Designing a minibinder against a Marinagarivorans algicola capsid cement protein

The starting design is an 84-residue helical minibinder that lays its third and fourth helices against loops of a capsid cement protein from Marinagarivorans algicola. Every structure and every effect on binding described here is a computational prediction, and none has been measured.

Target sequence (possibly one domain of the protein): MKNFKSEGNNLDLTAPAGGVKSGALYILNGLAVVAKANAAAGKAFVGMRVGIFQLPKANAVAADQGAVAYWDASKNQAVAKAEGNQKIGVFPYGAQGGNNSADVLLTGQLVE

Starting binder: SNMLREKFEEFDEFFESQGRDAGKIIEKLQKAVEKILENGGTKADISVAFEDFYEDVKKEDGKEFSEEQFAAYNELIKAAKALV

On helix 3, binder K43 rests against target D64, S47 hydrogen-bonds to the backbone of target A62, and E51 and Y54 lie against target V61 and A60, respectively. Binder V48 and D52 meet target K81, the latter through a salt bridge.

On helix 4, binder F70 covers target N59, A60, G97 and G98, while Y73 and N74 hydrogen-bond to the backbone of target A60 and G97, respectively. The binder has its own K81, which hydrogen-bonds to the backbone of target A62 and forms a salt bridge with target D64.

Substitutions always refer to the binder. Each design is built on and compared with the working design, meaning the best one so far, which at first is the starting design.

1. E51K/Y73I is likely to be highly detrimental to binding, relative to the working design. The variant cannot be placed reliably on the target. Lysine reverses the charge beside target V61, and isoleucine has neither the ring that lay against target A60 nor the hydroxyl that bonded to its backbone. Either substitution could be responsible.

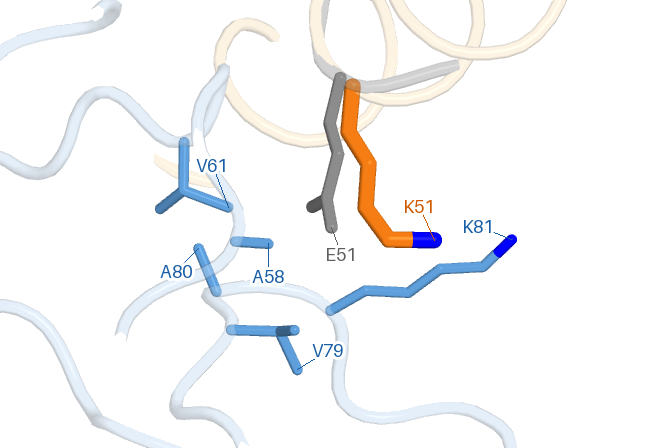
E51K laid onto the earlier design's pose near target V61, A80 and K81, with the old side chain in gray, the new one in orange and target residues in blue. Throughout, dashed lines are the polar contacts of just the one model drawn; the description keeps to bonds found in a majority of the models.

2. With S47P/F70N, predicted binding appears greatly diminished, and no convincing complex forms. Proline removes the hydroxyl that bonded to target A62 and tends to distort a helix. Asparagine puts a small polar group where a ring covered target A60 and the nearby glycines. Both are plausible causes, and this pair cannot separate them.

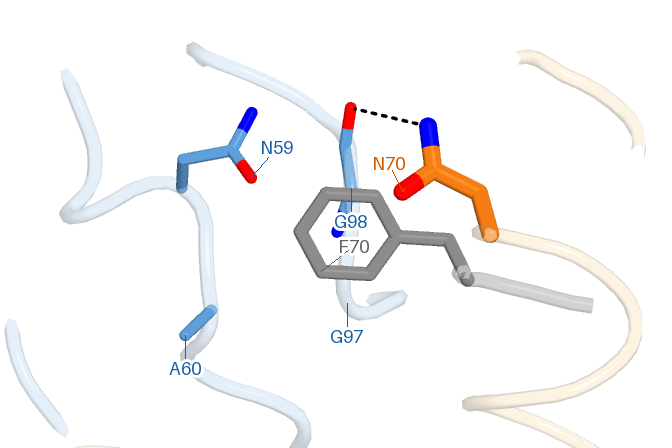
F70N beside target N59, A60, G97 and G98.

3. The predicted binding change for Y73Q/K81L is a large decrease. The binder's position on the target becomes uncertain. Glutamine gives up the ring against target A60, and leucine can form neither the salt bridge to target D64 nor the hydrogen bond to the backbone of A62. The blame may be shared.

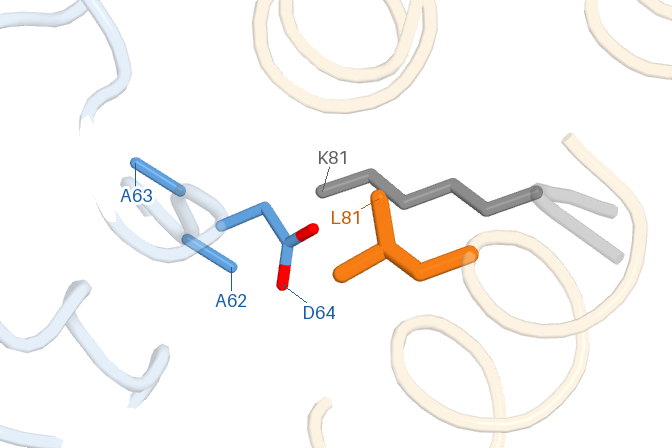
K81L beside target A62, A63 and D64.

4. S47V/E64K is likely to be detrimental to binding. Valine trades the hydrogen bond to target A62 for a nonpolar contact with it. Binder residue 64, in a loop, only grazes target N59 as glutamate, and N59 and N100 as lysine. Binder E51 gains a hydrogen bond to the backbone of target A80, and I77 settles against target A62. The cost could come from the lost serine bond, the charge reversal or both.

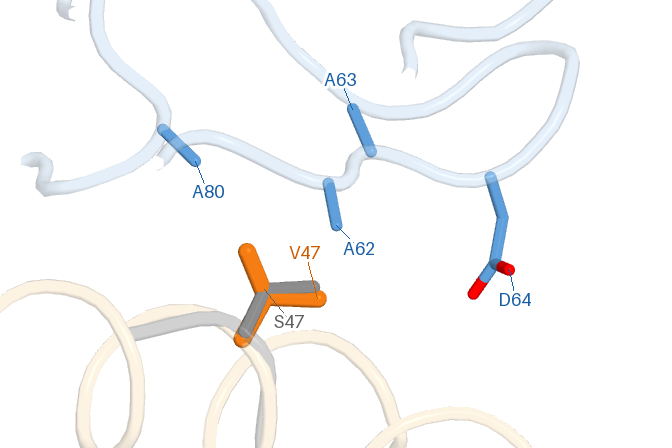
S47V among target A62, A63, D64 and A80.

5. In the presence of E60D, predicted binding appears essentially unaffected. This helix 3 position makes no lasting contact with the target as either residue, so shortening the side chain while keeping its charge presumably matters little. The substitution is not carried forward.

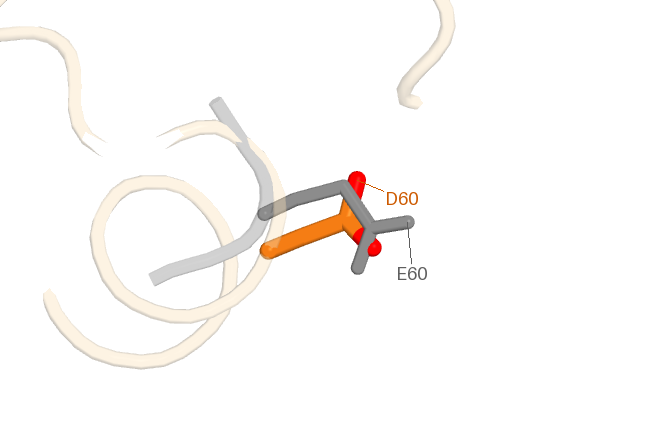
E60D, with no target residue close enough to be drawn.

6. For Y54D, the computed change in binding is a decrease. Aspartate still contacts target A60, and binder E51 picks up backbone hydrogen bonds to target A80 and K81. My inference is that a short, charged side chain covers an alanine methyl group poorly compared with a ring, and that the new bonds do not make up for it.

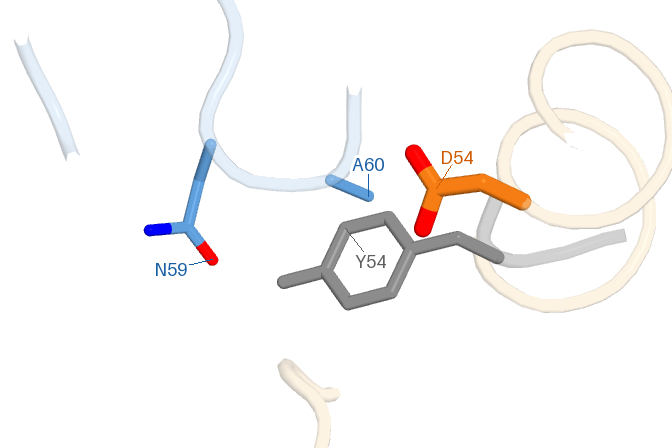
Y54D beside target N59 and A60.

7. F70Y is expected to be detrimental to binding. Tyrosine touches the same target residues as phenylalanine, N59, A60, G97 and G98, so the contacts do not explain the drop. One possibility is that the added hydroxyl loses some of its water without finding a hydrogen-bond partner.

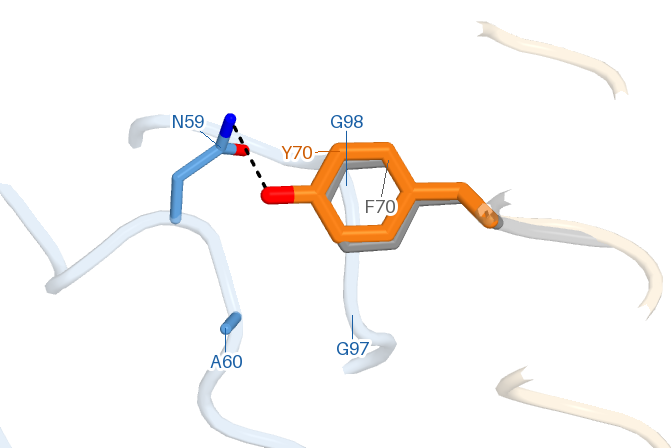
F70Y against target N59, A60, G97 and G98.

8. With K81R, modelled binding appears diminished. Arginine keeps the hydrogen bond to target A62 and the salt bridge to target D64, and also reaches A63. Nearby, binder I77 gains contact with target A62, but Y73 no longer lies against target A60. The bulkier guanidinium group may shift how helix 4 sits, so preserving the charge does not seem to be enough.

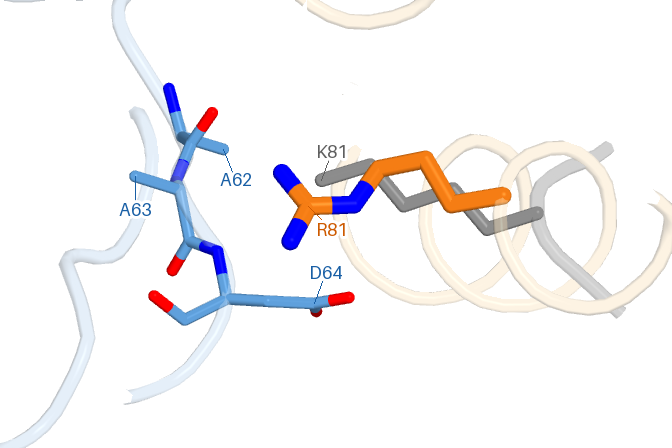
K81R beside target A62, A63 and D64.

9. The predicted effect of F70K is a large decrease in binding, with no dependable docked arrangement. As a single substitution, this points directly to position 70. Glycines leave the target's backbone exposed, which suits a flat ring, and a flexible, charged lysine is probably a poor substitute there.

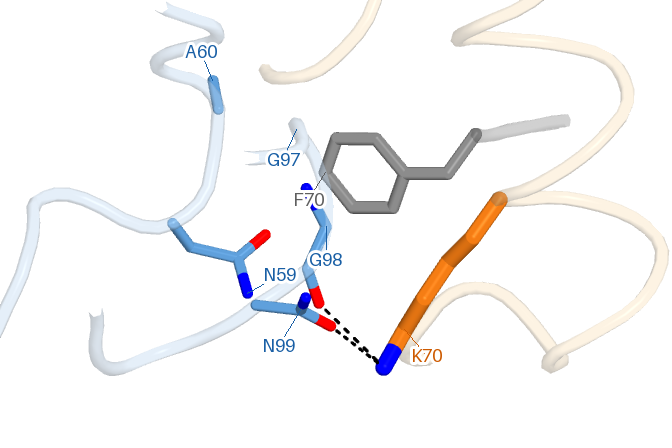
F70K near target N59, A60, G97, G98 and N99.

10. I77N is likely to be beneficial for binding, and this becomes the working design. Isoleucine and asparagine both only brush target A62 from helix 4, so the contacts offer no clear reason. A polar amide may simply suit a partly exposed spot near the target's backbone better than a branched hydrocarbon does.

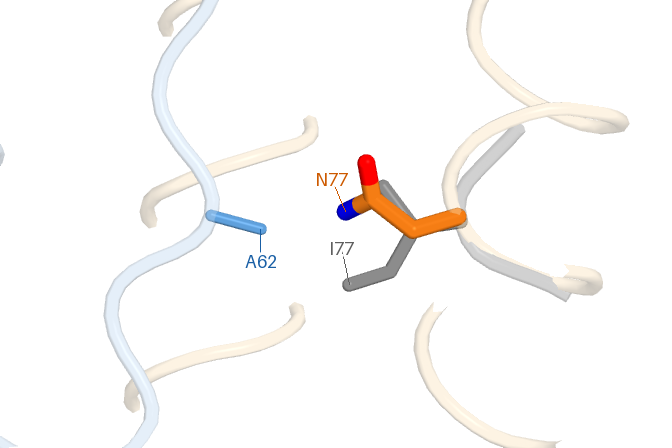
I77N beside target A62.

11. In the presence of Y73H, predicted binding appears sharply diminished. The model no longer settles on a trustworthy complex. Histidine is aromatic, but it is smaller and more polar than tyrosine, and it may neither cover target A60 well nor reach its backbone.

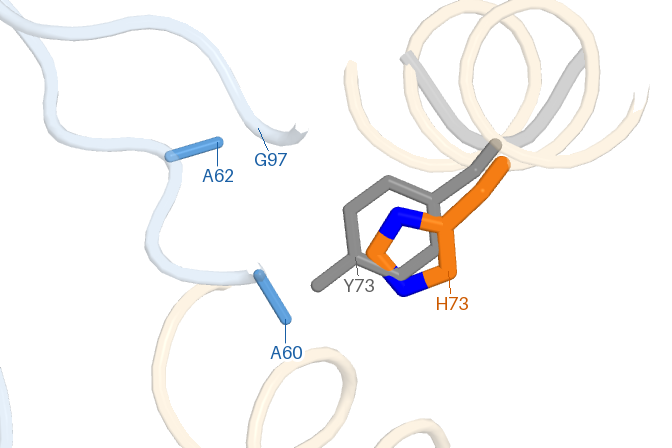
Y73H near target A60, A62 and G97.

12. For S47F, the computed binding change is a large decrease, and the binding mode becomes unreliable. Serine sat close enough to hydrogen-bond to the backbone of target A62, so a phenyl ring probably does not fit. The much smaller valine in design 4 lost the same bond yet stayed docked, which supports crowding as the cause.

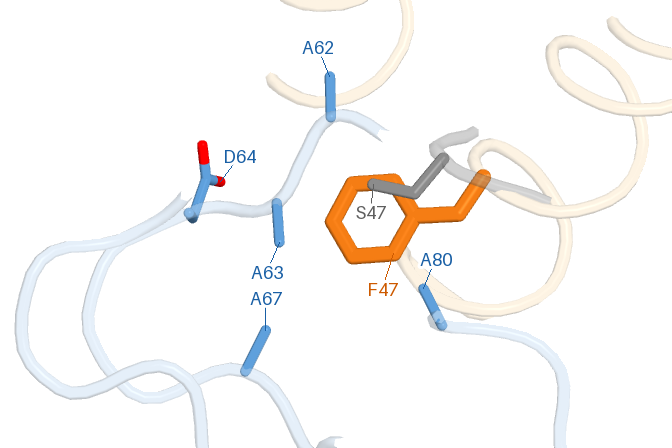
S47F among target A62, A63, D64, A67 and A80.

13. E55K/Y73F is likely to be neutral for binding, and it is not kept. Binder position 55 stays clear of the target with either charge. Phenylalanine at 73 loses the hydrogen bond to target A60 but still lies against that residue. Unless E55K is masking a loss, this suggests that the six-membered ring matters more than the hydroxyl, in keeping with the histidine result.

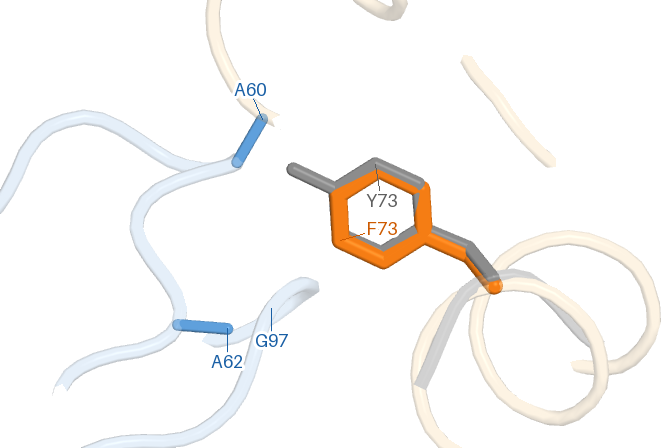
Y73F near target A60, A62 and G97.

14. With E6R/A44D, predicted binding appears greatly diminished. Neither original residue holds a contact with the target, and R6 on helix 1 makes none either. D44 on helix 3 just reaches target A67. An acid at the edge of the interface could be costly, or either substitution could disturb the binder's own fold, but such slight contact does not explain the size of the drop.

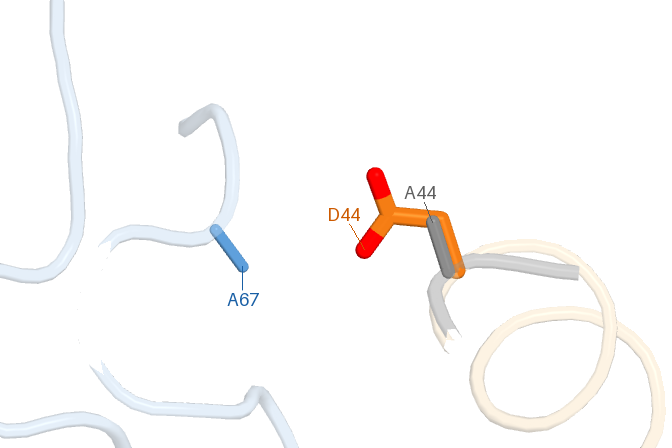
A44D beside target A67.

15. The predicted binding change for E55D/F70V is a large decrease. D55 gains a salt bridge to target K81, and binder E51 gains backbone hydrogen bonds to target A80 and K81. Valine, however, reaches only G98 of the target patch that phenylalanine covered, and binder S47, Y73 and K81 all lose their hydrogen bonds to the target's backbone. It looks as though the binder shifts toward target K81 and loosens its hold on A60 and A62. I suspect the missing ring, though the pair does not isolate it.

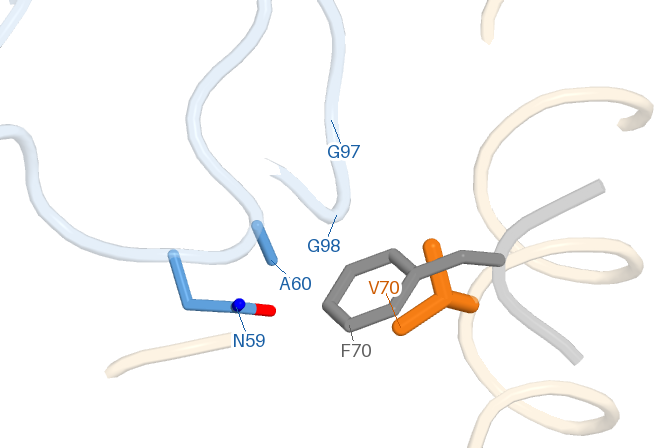
F70V near target N59, A60, G97 and G98.

16. F70P/Y73A is likely to be severely detrimental to binding. No credible placement on the target remains. Both helix 4 rings that met target A60 are gone, and proline may also disturb the helix. This fits the sensitivity each position showed on its own.

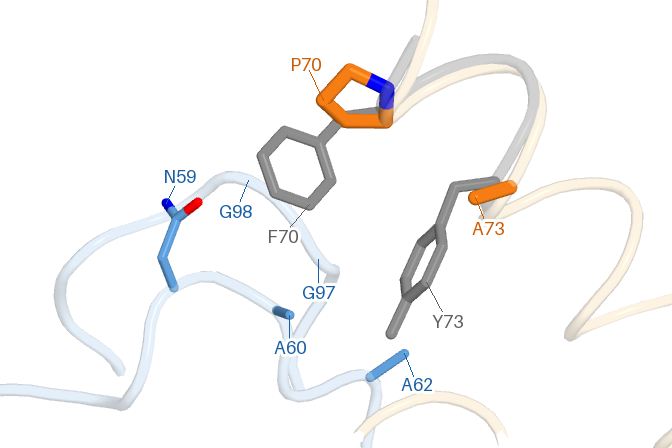
F70P/Y73A laid onto the earlier design's pose near target N59, A60, A62, G97 and G98.

17. In the presence of S47V/F70W, predicted binding appears enhanced, and both substitutions join the working design. Valine gives up the serine hydrogen bond but nestles against target V61, A62 and A80. Tryptophan covers the same target residues as phenylalanine with a broader ring system. Binder K43 now forms a salt bridge with target D64, E51 extends its contact to target A60, and Y54 hydrogen-bonds to target N59. The two substitutions may seat the helices better together. Neither can take the credit alone, especially as S47V was also part of the unfavorable pair in design 4.

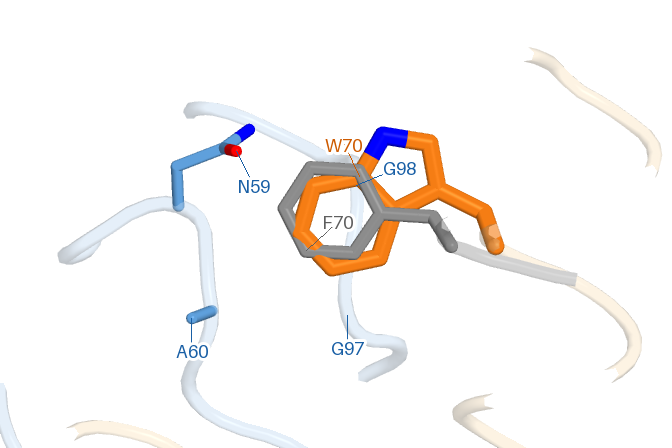
F70W against target N59, A60, G97 and G98.

The best design overall is S47V/F70W/I77N. It has a confidently modelled interface and is predicted to bind far better than the starting design. In this model, binder N77 rests against target A62, and N74 hydrogen-bonds to target Q96 as well as to the backbone of G97.

Final binder: SNMLREKFEEFDEFFESQGRDAGKIIEKLQKAVEKILENGGTKADIVVAFEDFYEDVKKEDGKEFSEEQWAAYNELNKAAKALV

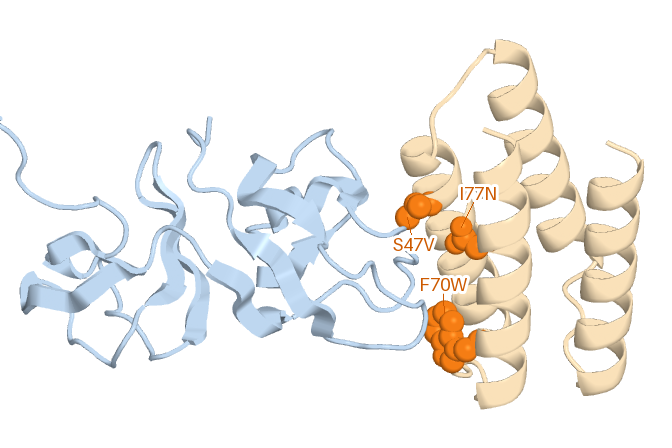
The whole final complex, with the target in pale blue, the binder in pale orange and the side chains that differ from the start as orange spheres.

For this target, the predictions favor aromatic cover over the small loop residues A60, G97 and G98. Binder position 70 does best with phenylalanine or, alongside V47, tryptophan. Position 73 suits tyrosine and apparently tolerates phenylalanine, while position 54 prefers tyrosine to aspartate.

Around target A62, the predictions favor compact side chains: serine or, alongside W70, valine at binder position 47, and asparagine at 77. Lysine at binder position 81 serves both the backbone of target A62 and the charge of D64, and does better than arginine. Binder K43, V48, E51 and N74 complete the modelled interface, though none was varied on its own.

The predictions argue against tyrosine or lysine at binder position 70, histidine at 73 and a bulky ring at 47. Every pair that removed the ring at 70 or 73 also fared badly, and E6R/A44D is best avoided. Extra polar contacts near target A80 and K81 appeared only in designs predicted to bind less well, so they look like a poor trade for a close fit along the target loop from N59 to D64.